Side-chain swaps in a minibinder against the IF5A C-terminal domain

The target was a translation elongation factor IF5A C-terminal domain-containing protein from Endopterygota, with this sequence (possibly a single domain): MDVPHVKREDYQLTDISDDNYLTLMSDNGDIREDLKIPEGDLGNSIRTDFDGGKDLLCTVLKSCNEEK

The starting design was a 79-residue minibinder: MSISYFIKKPGGYRYLYVSIDDNRVTFTYLVVDDDTNRVRIFIAIVEFDDDDDDDDDLEELIEEFLEEFLEIVEDALSS

Modelled complex:
Amino acid sequence: MDVPHVKREDYQLTDISDDNYLTLMSDNGDIREDLKIPEGDLGNSIRTDFDGGKDLLCTVLKSCNEEK
Amino acid sequence: MSISYFIKKPGGYRYLYVSIDDNRVTFTYLVVDDDTNRVRIFIAIVEFDDDDDDDDDLEELIEEFLEEFLEIVEDALSS
Repeated sequence: MDVPHVKREDYQLTDISDDNYLTLMSDNGDIREDLKIPEGDLGNSIRTDFDGGKDLLCTVLKSCNEEK
Repeated sequence: MSISYFIKKPGGYRYLYVSIDDNRVTFTYLVVDDDTNRVRIFIAIVEFDDDDDDDDDLEELIEEFLEEFLEIVEDALSS
């Protein structure tokens, strides 16, 4: 009952906005656009890979059940 | 505050980015595999309670969560 755990959600990257927001689609077809890529080299690499036709999969891990 | 690491691997590379804002640490881990033409992006968001002991041990807390995060990544990459 007091076990902290991480929820894993898998998405496919379908688009990257000009504002650097990721469009993520779950296997259920749900869409989220609330995550932003980091600026700098990492963001550039993600954008370059997406434009180059690579298959990009995004796994989001959330820490749940924090207790104090 | 942000920290980044680039790790060269056979057949690809990995890029770790850690962002620290107030009580939130965001881990972003990019895995590029040239052999399969796939990119995996792992994003972990960890929120801490502030103040009591966290300032003294922030670096250790980051390392502990990083180890768990990497275990999850390695398991995902193995399947």

The site ran along the target strand from D55 to S63 and onto the helix bearing D41, L42, I46 and D49. In the starting model, the binder's fourth strand paired with that target strand through backbone hydrogen bonds from V39, I41, I43 and I45. Binder Y15, Y17, T28 and L30 gathered around target L42, while F69 and I72 on the binder's helix met target L61. All structures and binding outcomes here were computed, and none was measured. Each round made one or more swaps in the working design, the best found up to then, and was judged against it.

Round 1 made V32→I, D34→N and S78→D, and predicted binding was weaker. Binder V32 had grazed target D49, whereas isoleucine found no lasting partner. Position 34 brushed target K54 in either form, and position 78 made no stable contact. Losing a negative charge near the lysine may have hurt, but these faint contacts explained little. The swaps were dropped.

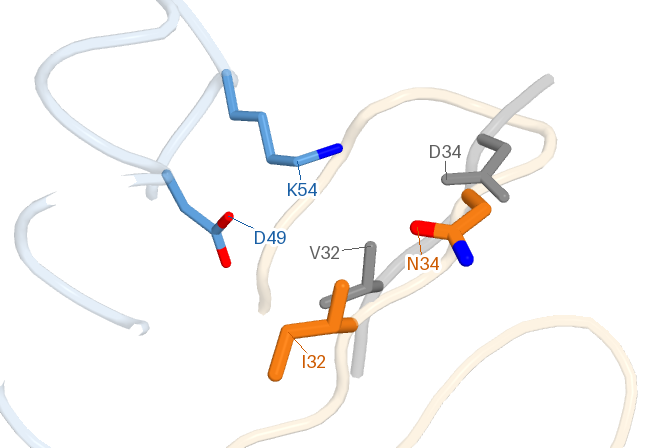
Binder D34→N and V32→I near target D49 and K54, with old side chains gray, new ones orange and target residues blue. Each close-up shows one of several predicted models, with close polar atoms joined by dashes; only those that persist from model to model count as bonds in the text.

Round 2 combined I3→M, Y15→F and L30→Y, with little change in computed binding. Without its hydroxyl, binder residue 15 kept target L42 but lost D41. The new Y30 reached past target L42 to S45 and I46, hydrogen bonding to D49 and the S45 backbone. Position 3 stayed out of the interface. Gains and losses may have cancelled, and the working design stood.

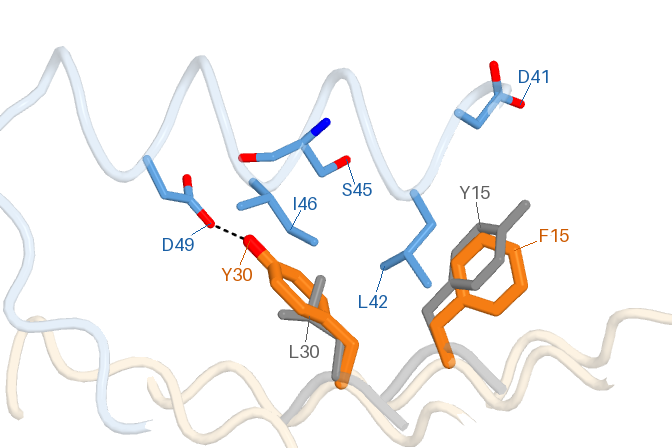
Binder L30→Y and Y15→F with target D41, L42, S45, I46 and D49.

In round 3, V39→K made predicted binding far weaker. Binder V39, on the fourth strand, had nestled among target D49, K54 and L56 while its backbone bonded to D55 and L57. With lysine, the binder could no longer be placed reliably on the target. A long, charged side chain probably fitted this sheltered spot poorly, despite the nearby aspartate. Valine stayed.

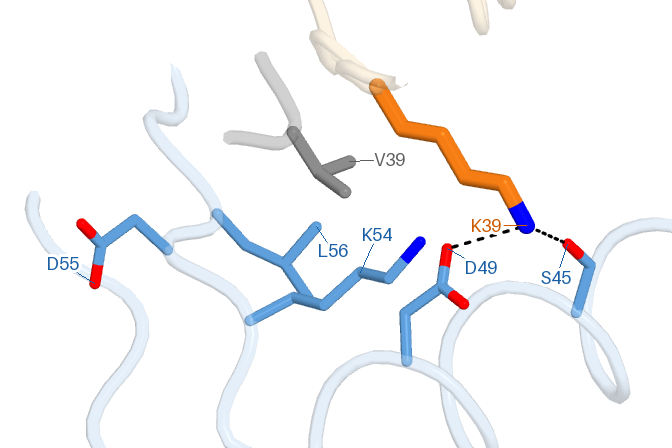
Binder V39→K among target S45, D49, K54, D55 and L56.

Round 4 tried A76→M on the binder's helix, and computed binding held level. Alanine had only skimmed target R8, while the longer methionine lay against both R8 and L61. Binder N37 also gained a hydrogen bond to the backbone of target G53. The added contact brought no clear benefit, and the swap was not kept.

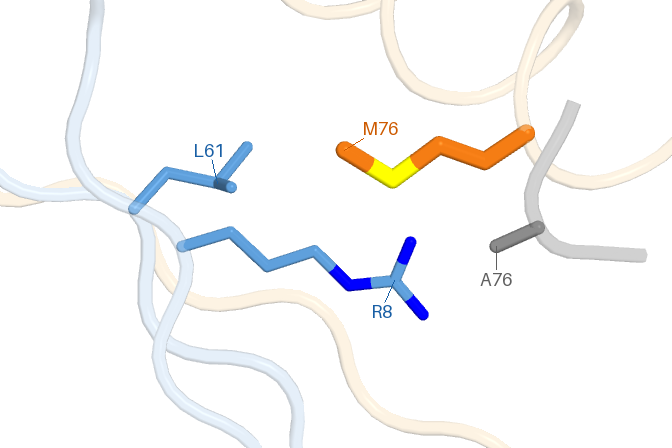
Binder A76→M beside target R8 and L61.

With F42→E in round 5, computed binding went down sharply. The binder's phenylalanine had rested on target T59, in the middle of the paired strands, and the glutamate variant gave no trustworthy model of the complex. The likely cost was trading a broad nonpolar cover for a charge that prefers water. Phenylalanine was retained.

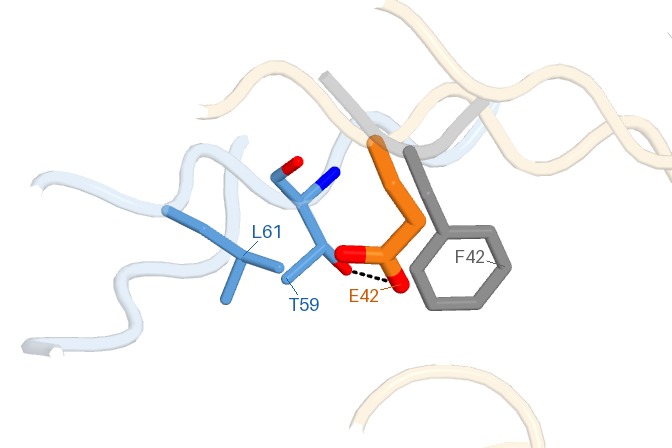
Binder F42→E with target T59 and L61.

Round 6 made L30→M on the third strand and left predicted binding about the same. Methionine preserved the leucine's contact with target L42 and added S45, while binder F65 picked up target P4. A flexible nonpolar side chain apparently served as well as a branched one against this helix, and leucine remained.

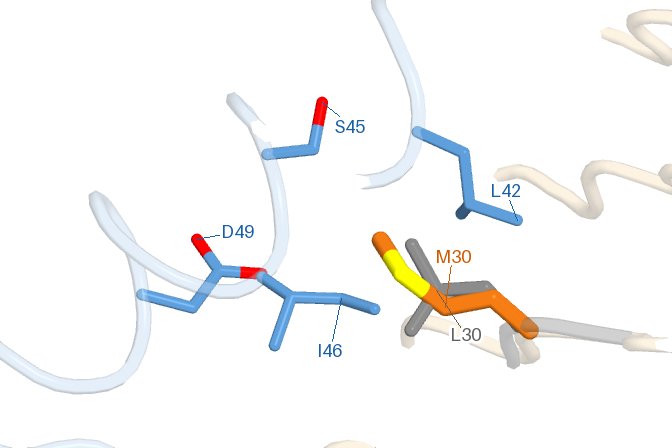
Binder L30→M facing target L42, S45, I46 and D49.

N37→Y, in round 7, was predicted to impair binding. In the loop before the binder's fourth strand, asparagine had hydrogen bonded to target K54 and made a backbone bond with D55. Tyrosine still leaned on K54 but formed neither bond. The bulky ring may have unsettled this end of the strand pairing, and it was set aside.

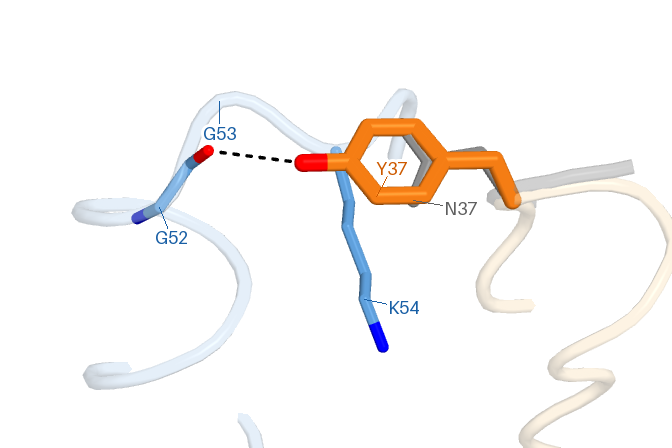
Binder N37→Y near target G52, G53 and K54.

Round 8 paired I41→L with I45→T, and computed binding hardly moved. Binder L41 reproduced the isoleucine's contacts with target I46 and C58 and its backbone bonds to L57 and T59, as suits a nonpolar residue of equal size. Binder T45 lost the backbone bonds to target L61 and S63 and only grazed them, so this end of the pairing seemed to tolerate some loosening. Neither swap was adopted.

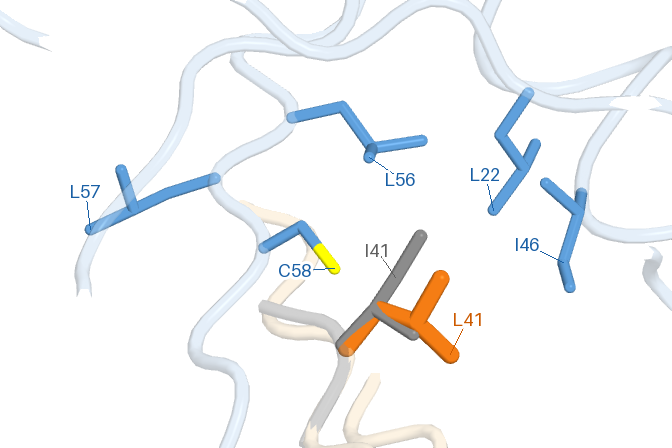
Binder I41→L among target L22, I46, L56, L57 and C58.

In round 9, Y17→V made predicted binding stronger. On the binder's second strand, valine met the same target residues as tyrosine had, P38 and L42, so its partners alone did not explain the gain. Elsewhere, binder N37 bonded to the target G53 backbone and binder R38 settled against target L57. A compact side chain that suits strands may have let the sheet sit more comfortably. V17 entered the working design.

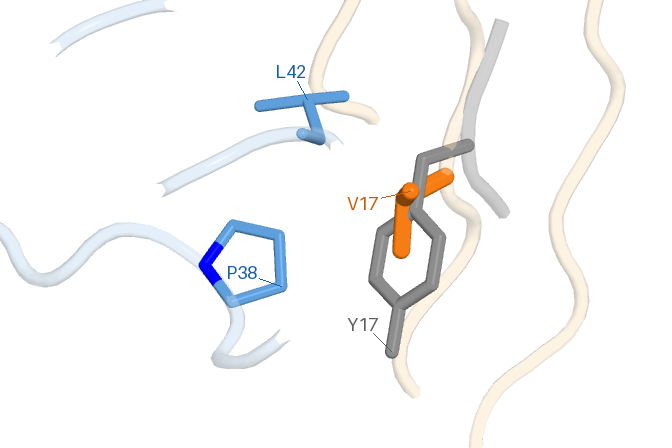
Binder Y17→V next to target P38 and L42.

Round 10 brought Y15→M, A44→F and E47→D, and computed binding went up. Binder M15 maintained the contacts with target D41 and L42. On the fourth strand, A44 had by now been just skimming target L61, whereas phenylalanine spread across V6, L61 and S63. Binder D47 formed a salt bridge with target K62, which the glutamate had not, although binder R24 now lay near that same positive charge. Both the wider nonpolar cover and the charge pair could have helped, but their shares were not separable. All three swaps were carried forward.

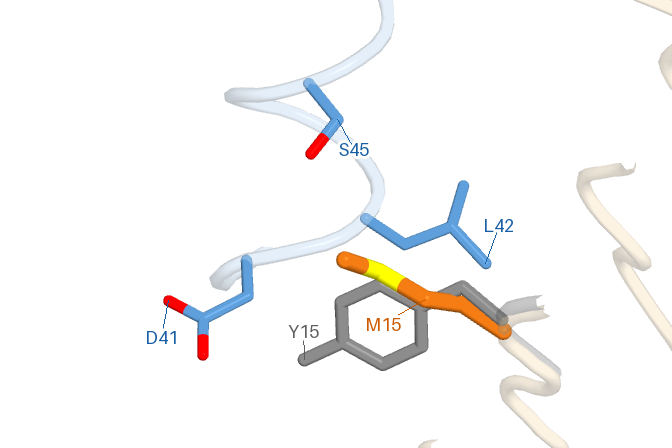
Binder Y15→M with target D41, L42 and S45.

Round 11 tested D57→E on the binder's helix, and predicted binding was essentially unchanged. Neither acid engaged the target, and the charge stayed the same. A contact between binder I72 and target V6 disappeared without evident cost. The working design kept aspartate.

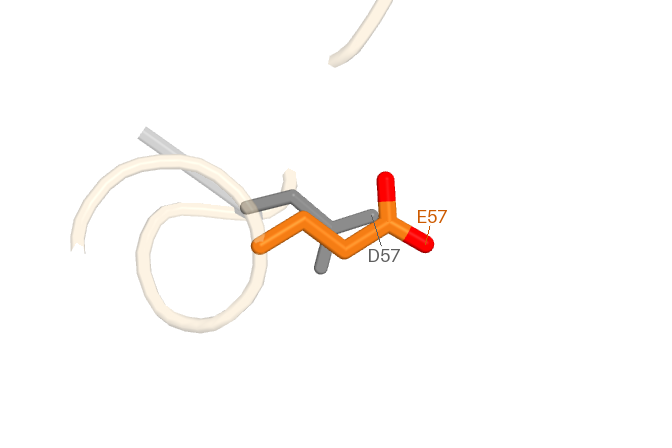
Binder D57→E, with no target residue close enough to be drawn.

V46→H and A76→I, made together in round 12, were predicted to improve binding. Valine had only brushed target S63, but histidine lay against it and formed a hydrogen bond, a natural match for a serine hydroxyl. Binder I76 made fuller contact with target R8 than alanine had. Meanwhile, binder F44 lost target L61 and binder I72 lost target V6. Methionine at 76 had also reached R8 without benefit, which hinted at a role for the histidine but did not isolate it. Both swaps joined the working design.

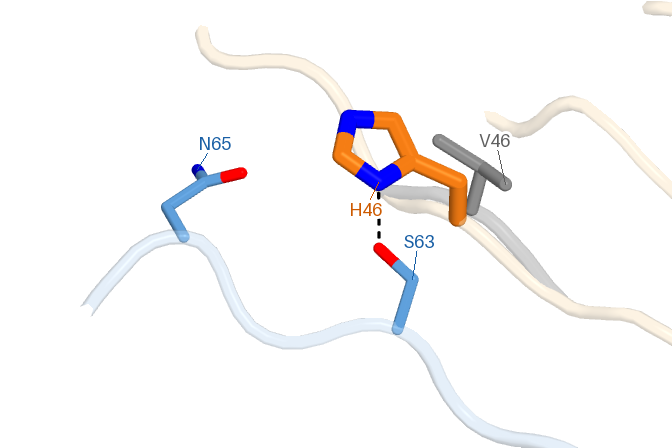
Binder V46→H beside target S63 and N65.

Round 13 made T36→G, I45→T and H46→V, and computed binding went down. Binder I45 had been touching target L35 and K62 and bonding to the backbone of L61 and S63; threonine kept only glancing contact with the latter pair. Valine gave up the histidine's bond to target S63, and glycine lost a light touch on target K54. Binder N37 also lost its backbone bond to target D55. Although binder I43 and F44 gained contacts, the pairing seemed to fray at both ends. I45→T had been tolerated in round 8, so it could not simply take the blame. The set was discarded.

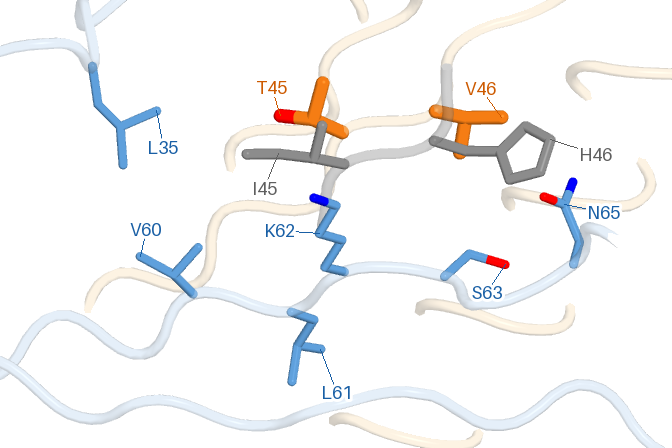
Binder I45→T and H46→V with target L35, V60, L61, K62, S63 and N65.

After I43→A in round 14, predicted binding was weaker. Alanine preserved the backbone bonds to target T59 and L61 but lost the isoleucine's contact with C58. Binder V17, L30 and I45 also lost touch with target P38, I46 and L35, respectively. The larger side chain probably filled a nonpolar space that helped seat its neighbours, and it stayed.

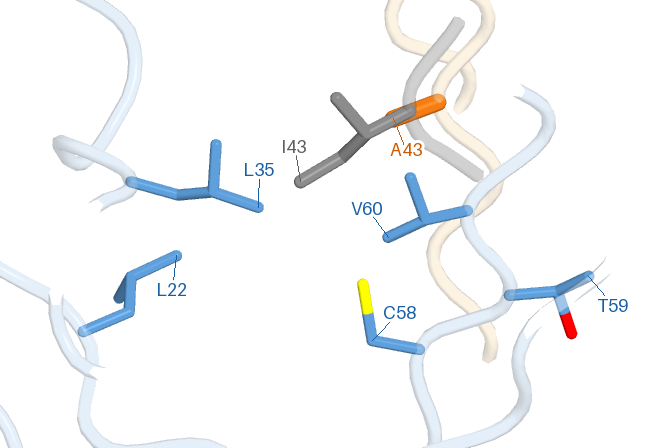
Binder I43→A among target L22, L35, C58, T59 and V60.

Round 15 combined L30→S, R38→E and R40→E, with no clear shift in computed binding. Binder S30 still met target L42 but not I46. Both binder arginines had lain against target L57, and R40 had hydrogen bonded to T59; the glutamates largely gave this up. Repulsion between binder R40 and target R8 vanished, but binder E38 now sat near the like charge of target D55. Binder Y13 gained a hydrogen bond to target S45. These effects may have offset one another, and none of the swaps was kept.

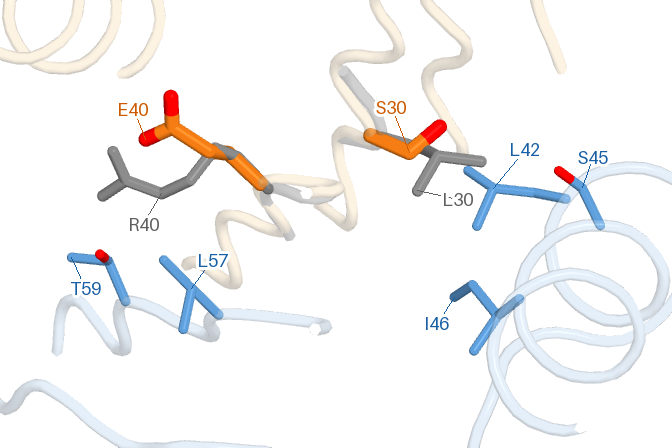
Binder L30→S and R40→E with target L42, S45, I46, L57 and T59.

In round 16, E68→I on the binder's helix left predicted binding much as it was. Glutamate had skimmed target V3 and P4, and isoleucine sat more firmly on P4. Binder I72 regained target V6, while binder L30 lost target I46. Extra nonpolar contact near the target's N-terminus seemed to be worth little, and glutamate remained.

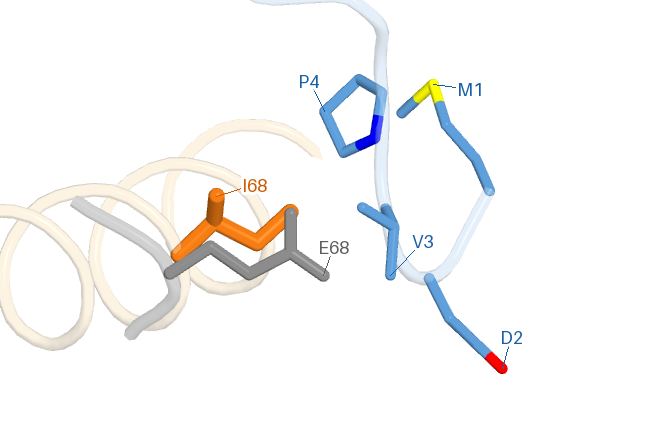
Binder E68→I near target M1, D2, V3 and P4.

Round 17 made V25→I, and computed binding stayed about level. This position on the binder's third strand had no lasting target partner with either side chain, although binder F44 recovered its contact with target L61. The working design was left unchanged.

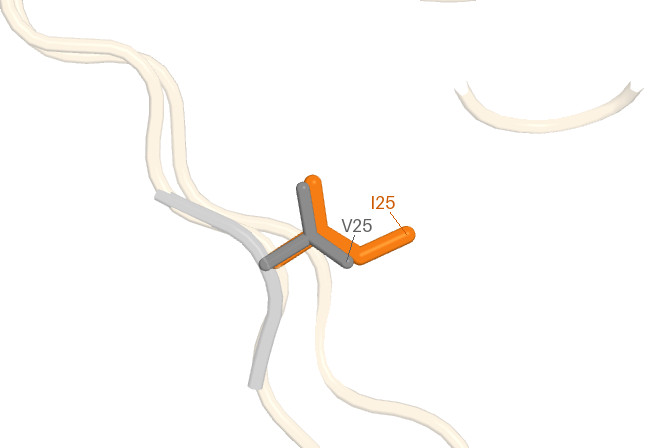
Binder V25→I, with no target residue near enough to be shown.

The best design overall was the one from round 12, carrying Y15→M, Y17→V, A44→F, V46→H, E47→D and A76→I. Its predicted binding was far stronger than that of the starting design, and its interface was modelled with confidence. Its sequence was: MSISYFIKKPGGYRMLVVSIDDNRVTFTYLVVDDDTNRVRIFIFIHDFDDDDDDDDDLEELIEEFLEEFLEIVEDILSS

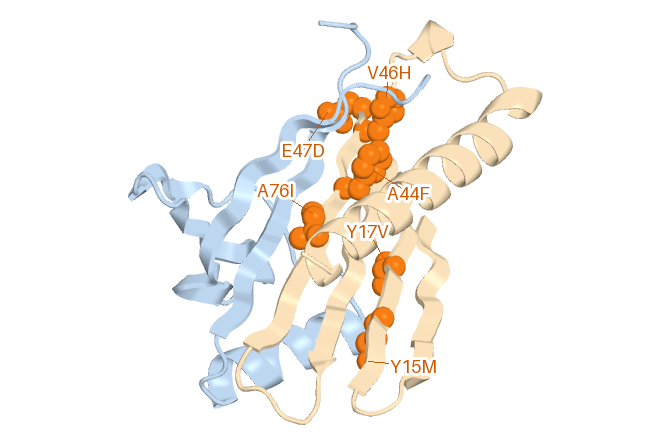
The whole final complex, with the target pale blue, the binder pale orange and side chains that differ from the start as orange spheres.

For this target, the predictions favored a binder strand paired along target D55 to S63, with nonpolar side chains at its core. Binder V39 sat by target L56, I41 by I46 and C58, F42 over T59, and I43 against C58. Leucine appeared acceptable at binder position 41. The changes to avoid were lysine at 39 and glutamate at 42 above all, then alanine at 43 and tyrosine in place of the loop's N37.

At the far end of the strand, the favored binder carried F44 and H46 against target S63, I45 by target L35, and D47 paired with target K62, although the new residues there all arrived alongside other swaps. Over target P38 and L42, the predictions preferred a compact valine to tyrosine at binder position 17, with M15 nearby, while position 30 accepted varied side chains. Binder F69 and I72 covered target L61, and I76 met target R8. Added bulk or nonpolar contact at binder positions 30, 68 or 76 gave no predicted gain when tried alone.